The target is a DUF2591 domain-containing protein from Cupriavidus.

Target sequence: MKVSELQEGLLDYWVAKALGDREISMRDGKCESRFHPDFDFHLFSPTVAWHEAGPIIQANNIQIGPPTGAVHRYGGPNAGWGPSGFWSACTWHAGVDGKRAFGHDKDSPLVAAMRCYVMLKFGREVPEVTQ

Starting minibinder: SPISPKNQKALEKLIRELGEQYKNDLHTLAFKVAALVLANHKLSKKQEDELFERLEDVVNEYEGDPQKVVEESIKVAIDVVNQ

Folding the sequences together gives this model.
């Protein structure tokens, strides 16, 4: 499965797997986690919660670029300059596959950043989650 | 369908202009080339993924040679659009 295809709870799951420091449970398509068997599971959603994503972004030097950059359209009735259509993320750390990790998403800087982080730790593809 | 000769010439010119602007930030150049292609061509998800991956591969392989990155990025963009 391509990292670029990971969304929502499944992307959150692979972020938790990449961190490797917690127990993971999937419930109703949402990723939950806990640090110790004596505690309850709680929601883990770095794709929407800045307080969960921020430490990951900081620790891995993830650069985020906004969609507001200008792009030139060279044909038809919309010729001229217009905004770019996606959030971008990258890091200078070498990925596990020896390639530079990156992510993008039309709507979310956190989705772009978390795809970048998962790519950093696992490369461009992850195993299919079965069962 | 294949990119028209007029649009191919425009694409090449614009990628070279981006290359001059971002010659000291080649990973941003890769994202800007991808944005240019996506703004002007309707790509499948497979083509989009290939575009991002191949453009990043060009930067990683030729990062000491911005002019080579530009010329190889042009080839990638045209090839992906023509799929």
């Amino acid at each position: 499965m391509k990292v670029s295809e990971l969304q929502e709870g499944l992307l959150d799951y692979w972020v938790a797997k990449a961190l490797g420091d917690r127990e993971i449970s999937m419930r109703d398509g949402k990723c939950e986690s806990r640090f110790h068997p004596d505690f309850d599971f709680h929601l883990f959603s770095p794709t929407v919660a800045w307080h969960e994503a921020g430490p990951i972004i900081q620790a891995n030097n993830i650069q985020i670029g906004p969609p507001t950059g200008a792009v030139h359209r060279y044909g038809g009735p919309n010729a001229g300059w217009g905004p770019s259509g996606f959030w971008s993320a990258c890091t200078w750390h070498a990925g596990v596959d020896g390639k530079r990790a990156f992510g993008h998403d039309k709507d979310s800087p956190l989705v772009a950043a978390m795809r970048c982080y998962v790519m950093l730790k696992f490369g461009r593809e992850v195993p299919e989650v079965t069962q | 369908s294949p990119i028209s000769p007029k649009n191919q010439k425009a694409l090449e010119k614009l990628i070279r202009e981006l290359g001059e602007q971002y010659k000291n930030d080649l990973h941003t150049l890769a994202f800007k080339v991808a944005a240019l292609v996506l703004a002007n061509h309707k790509l499948s998800k497979k083509q989009e993924d290939e575009l991002f991956e191949r453009l990043e591969d060009v930067v990683n392989e030729y990062e000491g040679d911005p002019q080579k990155v530009v010329e190889e990025s042009i080839k990638v963009a045209i090839d992906v659009v023509n799929q």

Every structure and outcome here comes from computational prediction, not from measurement.

## Round 1: L36F+D57N

Binder L36, in helix 2, grazes target V71 and H72, while D57, in helix 3, forms a salt bridge with target R124. Applied to the starting design, the pair strongly disfavors predicted binding and is dropped.

F36 rests against target H72 and Y74, but binder L11 loses Y74, and neutral N57 gives up the bridge. Crowding, lost charge or both could be responsible.

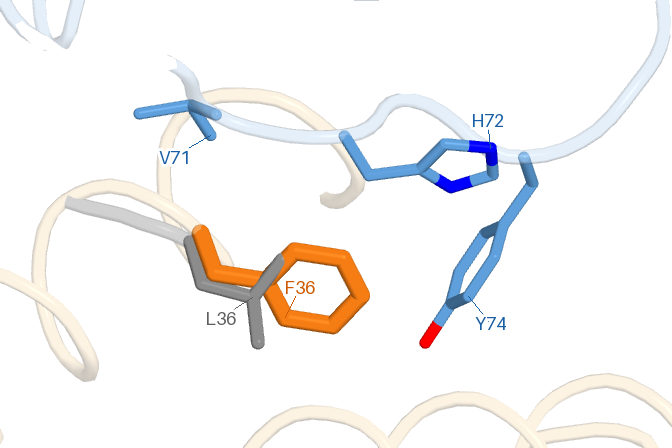
L36F, with the old side chain gray, the new one orange, and target V71, H72 and Y74 blue. Each close-up shows one of several predicted models, with close polar atoms joined by dashes; the text counts only contacts that most of the models share.

## Round 2: N7H+E53L

Binder N7, in helix 1, lies against target Y74, and E53, in helix 3, bridges to target K2 and R124. When evaluated, the pair hurts modelled binding, so the start remains the incumbent.

H7 still meets Y74, while L53 trades its bridges for packing against target F102 and R124. The missing acid is a plausible cause, though neither mutation is isolated.

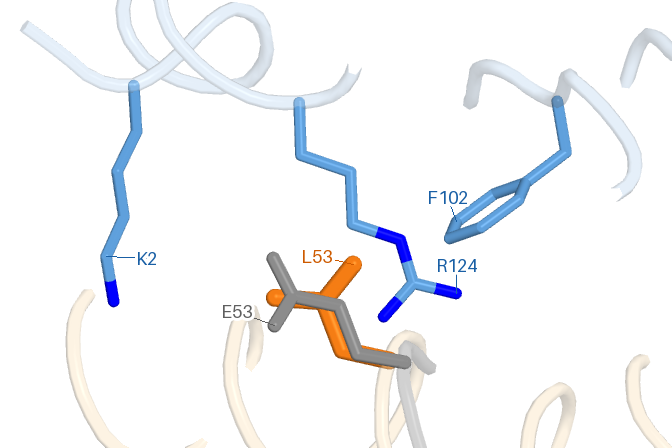
E53L beside target K2, F102 and R124.

## Round 3: L11S+D57N

Binder L11, in helix 1, contacts target Y74, and D57 pairs with target R124. Per the model, binding moves sharply downward, and neither mutation is kept.

The binder cannot be placed reliably. Small, polar serine may leave the tyrosine ring less covered, but D57N alone could account for the drop.

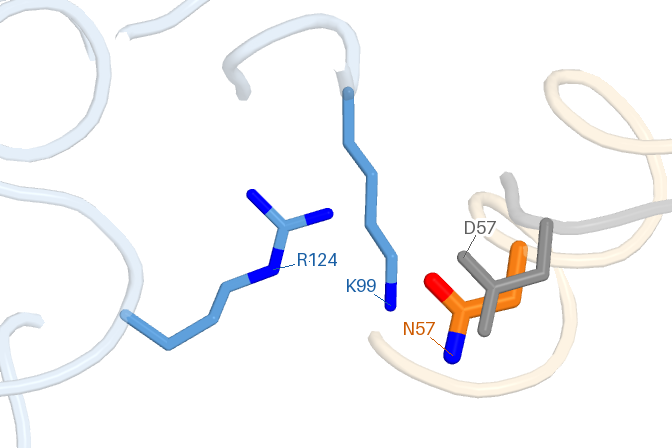
D57N near target K99 and R124.

## Round 4: N40Y+F52Y

Binder N40, ending helix 2, hydrogen bonds to the backbone of target H72 and Y74. F52, in helix 3, sits among target F86, F102 and H104. With both mutations, predicted association seems to deteriorate badly, and the incumbent stays.

There is no dependable complex to inspect. Tyrosine probably cannot reproduce the short amide's bonds, and the share due to F52Y is unknown.

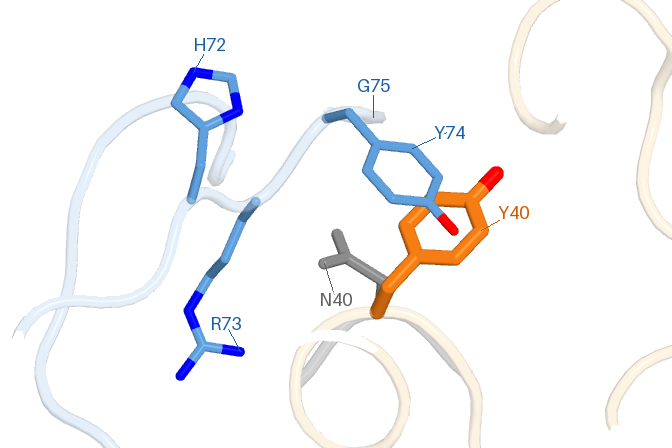
N40Y laid onto the incumbent's pose, with target H72, R73, Y74 and G75.

## Round 5: N40W

Besides making those backbone bonds, binder N40 nestles against target R73 and Y74. Applied to the incumbent, N40W heavily disfavors computed binding and is rejected.

The pose is again uncertain, but this time one mutation suffices. I infer that this target loop suits a compact hydrogen-bonding group better than a bulky ring.

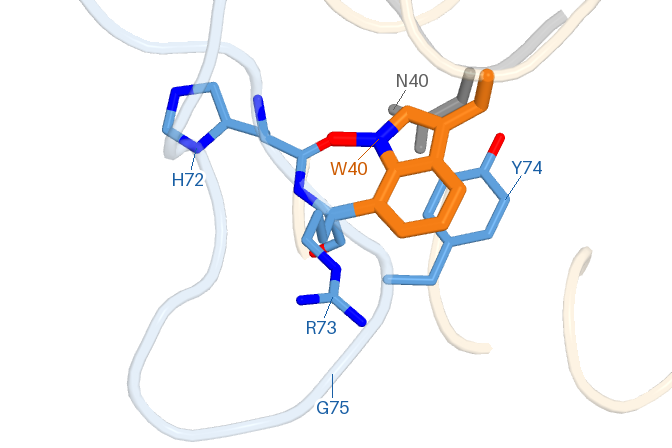
N40W with target H72, R73, Y74 and G75.

## Round 6: A39K+F52M

Binder A39, in helix 2, touches target V71 and R73, and its backbone hydrogen bonds to R73. F52 occupies the target's aromatic patch around F86. On evaluation, the pair greatly hurts predicted binding and is discarded.

No trustworthy pose emerges. A long, positive lysine may fit poorly beside R73, and methionine lacks phenylalanine's flat face, so either could matter.

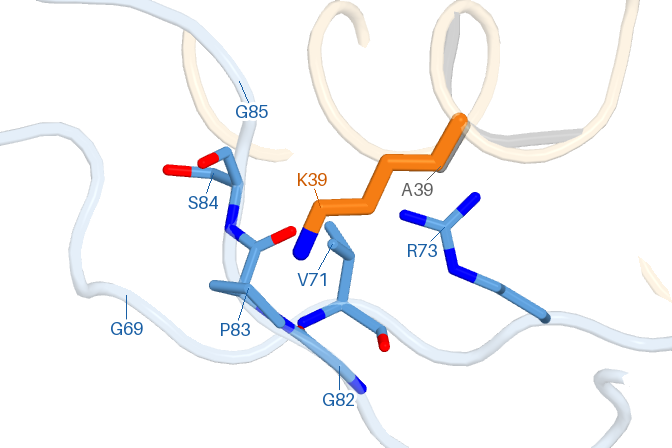
A39K laid onto the incumbent's pose, with nearby target residues including V71, R73 and S84.

## Round 7: N7F

Binder N7 offers a small polar side chain to target Y74. Modelled binding after N7F moves downward, so asparagine stays.

F7 contacts Y74, and binder K6 and L36 gain target contacts, but binder L11 and H41 both lose Y74. The larger ring apparently disrupts the existing cradle around that tyrosine.

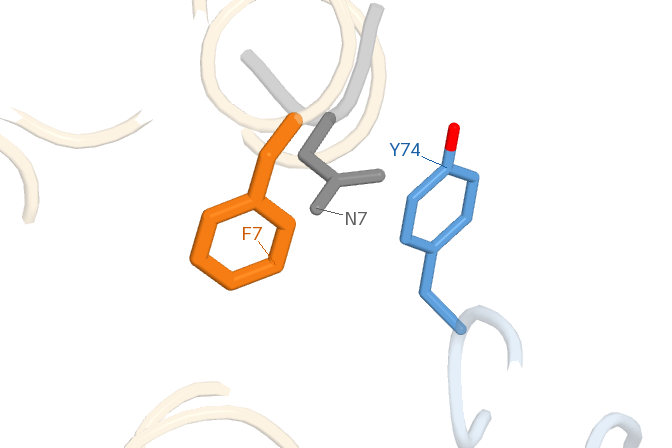
N7F next to target Y74.

## Round 8: E48F+E63D

Binder E48, in helix 3, hydrogen bonds to target H104, while loop residue E63 only brushes target R100. With this pair, computed association seems to deteriorate severely, and both are dropped.

The model finds no convincing arrangement, and the modest original contacts do not explain so large a loss.

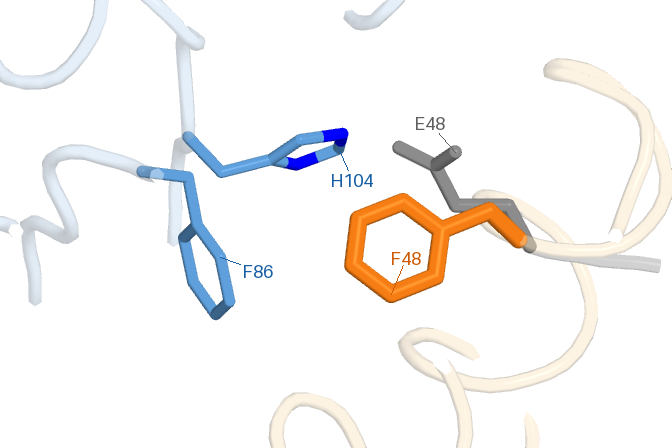
E48F with target F86 and H104.

## Round 9: F31Q

Binder F31, in helix 2, spreads across target F86, S88, A89, C90 and F102. Applied to the incumbent, F31Q disfavors predicted binding and is not kept.

Q31 hydrogen bonds to S88 and the A89 backbone but loses the aromatic neighbours. Polar groups must shed water to make such bonds, so these probably cannot repay the lost hydrophobic packing.

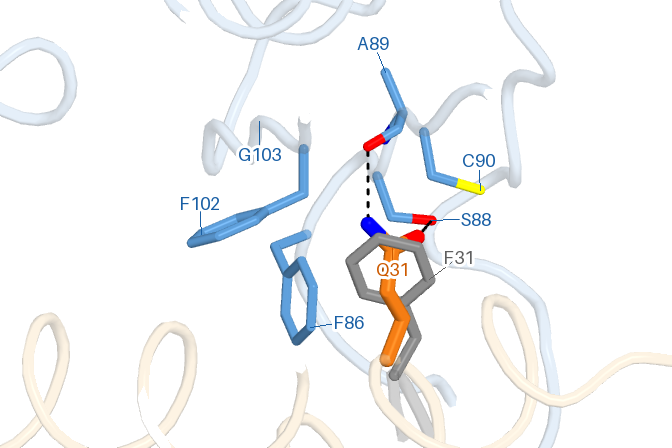
F31Q among target F86, S88, A89, C90 and F102.

## Round 10: A10M+D57N

Binder A10, in helix 1, touches target Y74, and D57 supplies its charge to target R124. The pair is evaluated and hurts modelled binding badly, leaving the incumbent in place.

M10 keeps the Y74 contact, N57 merely skims target K99 and R124, and binder F31 loses target F102. All three D57N variants fall steeply, which implicates the lost bridge, although each carries a second mutation.

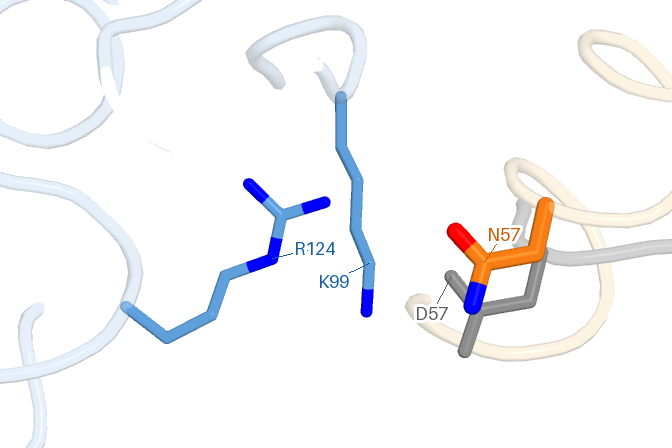
D57N alongside target K99 and R124.

## Round 11: F52H

Binder F52 presses against target F86, F102 and H104. Per the model, binding after F52H moves downward, so phenylalanine is retained.

H52 reaches the same residues, though binder F31 loses F102. A smaller, more polar ring likely fills this largely hydrophobic patch less well.

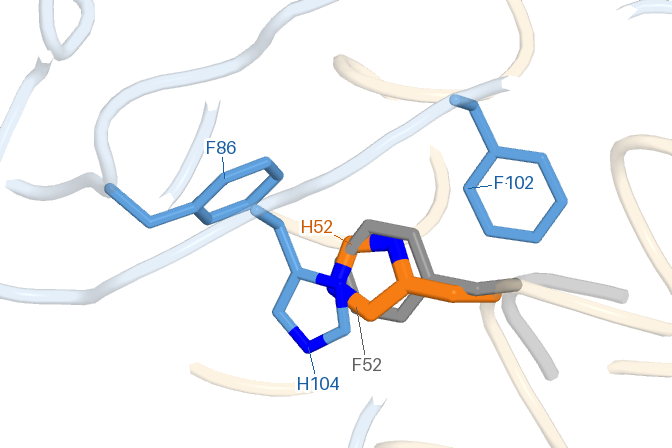
F52H against target F86, F102 and H104.

## Round 12: L38W+E53Y

Binder L38, in helix 2, leans on target F86, and E53 pairs with target K2 and R124. With these mutations, predicted association seems to deteriorate, and neither carries forward.

W38 meets target G85 instead of F86. Y53 touches target K2, F102, M119 and R124 and gains a backbone hydrogen bond to R124, but has no salt bridges. The added packing may not offset the lost charge or the lost F86 contact.

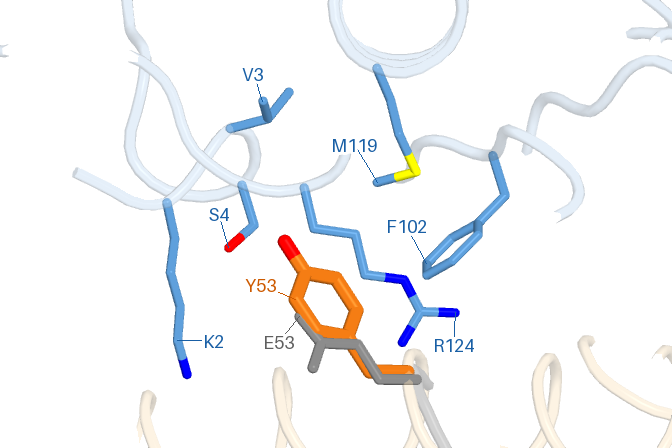
E53Y with surrounding target residues including K2, F102, M119 and R124.

## Round 13: E53D

This mutation shortens the binder acid that bridges target K2 and R124 by one methylene. Applied to the incumbent, E53D favors computed binding, and the variant becomes the new incumbent.

D53 keeps both bridges and adds a backbone hydrogen bond to R124. Binder E56 now also bridges to R124, and binder H27 and V59 reach target F102. Some contacts go, including hydrogen bonds to target R100 and H104. The shorter acid plausibly lets helix 3 settle more snugly while preserving charge pairing.

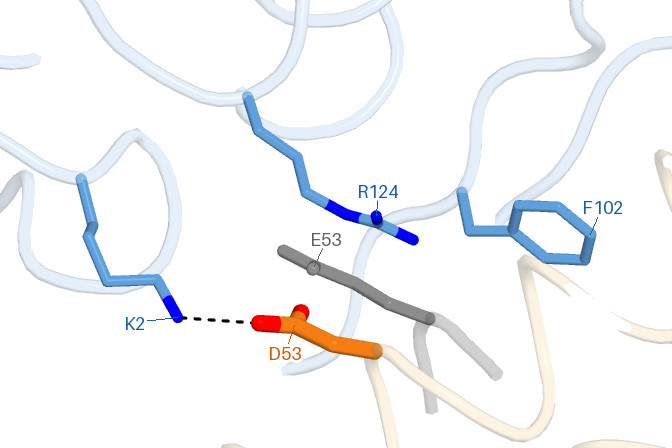
E53D with target K2, F102 and R124.

## Round 14: E63Y

In the new incumbent, binder E63 forms a salt bridge with target R100. When evaluated, E63Y hurts predicted binding, so glutamate stays.

Y63 lies against target W92 instead, and the F102 and R124 contacts just gained by binder H27, V59 and E56 disappear. The R100 bridge may help hold that arrangement.

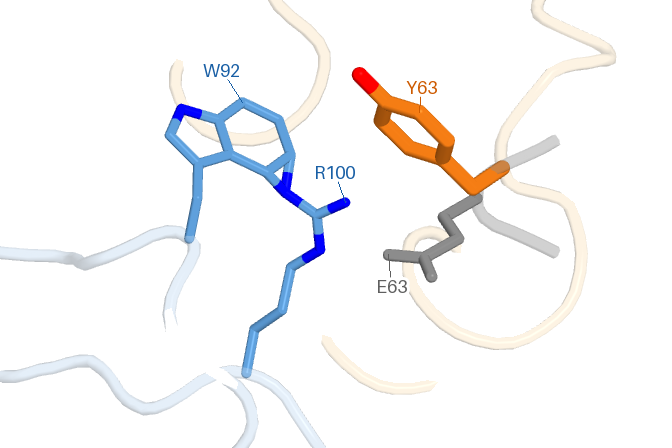
E63Y near target W92 and R100.

## Round 15: N7D+A10E

Binder N7 and A10 both flank target Y74 from helix 1. Relative to the incumbent, modelled binding moves upward, and both mutations join E53D.

D7 and E10 still contact Y74 with no new salt bridge, so the contacts do not explain the gain. Longer-range attraction to target R73 is conceivable, but neither mutation can be credited separately.

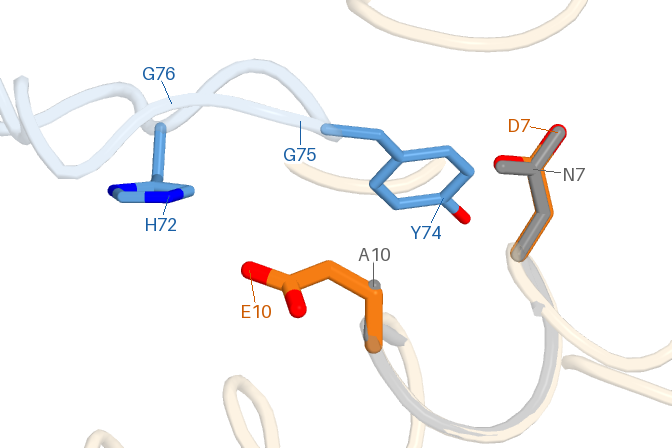
N7D+A10E beside target H72, Y74, G75 and G76.

## Round 16: L36E+D57P

Binder L36 now rests on target H72, and D57 still bridges to target R124. With this pair, predicted association seems to deteriorate drastically, and the incumbent stands.

No reliable binding geometry results. Proline removes the charge and may distort helix 3, while glutamate puts a charge where a hydrophobic side chain sat.

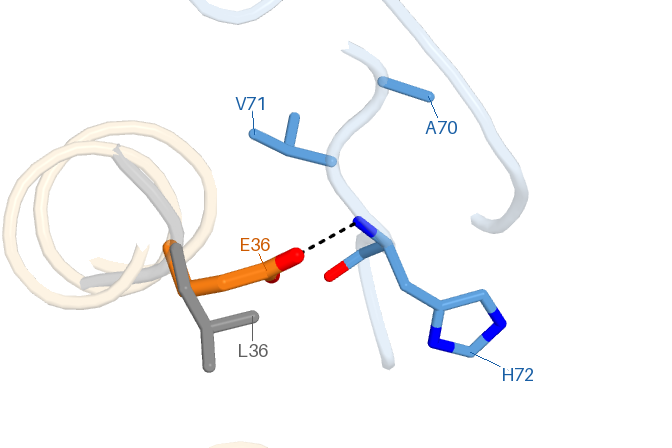
L36E with target A70, V71 and H72.

## What this target wants

The best design carries N7D+A10E+E53D. It has a confidently modelled interface and is predicted to bind far better than the start.

Final sequence: SPISPKDQKELEKLIRELGEQYKNDLHTLAFKVAALVLANHKLSKKQEDELFDRLEDVVNEYEGDPQKVVEESIKVAIDVVNQ

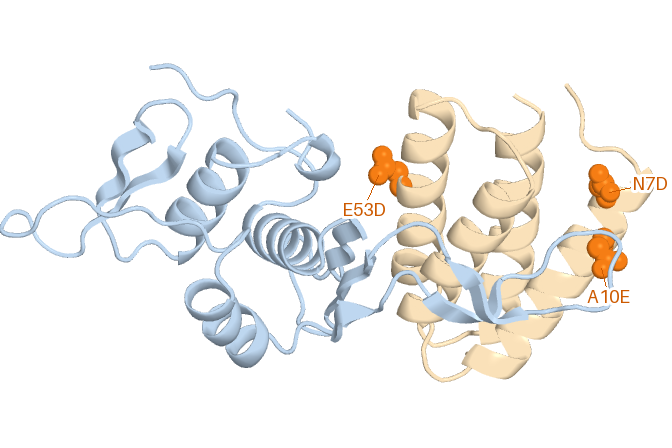
The whole final complex, with the target pale blue, the binder pale orange and the mutated side chains as orange spheres.

The predictions favor phenylalanine at binder positions 31 and 52, against the target's aromatic patch of F86, F102 and H104, with L38 alongside. More polar replacements at 31 or 52 fare worse even when they add hydrogen bonds or keep the same neighbours.

Around target H72 and Y74, they favor binder N40 bonding to the backbone, with L11, L14 and H41 enclosing the tyrosine. Acids at binder positions 7 and 10 help as a pair, whereas aromatic rings at 7 or 40 are best avoided.

For the target's basic residues, they favor binder acids: a short D53 facing K2 and R124, E56 and D57 at R124, and E63 at R100. Avoid trading these charges for extra packing, since every variant that removes the acid at 53, 57 or 63 is predicted to bind worse, though only at 63 is that change tested alone.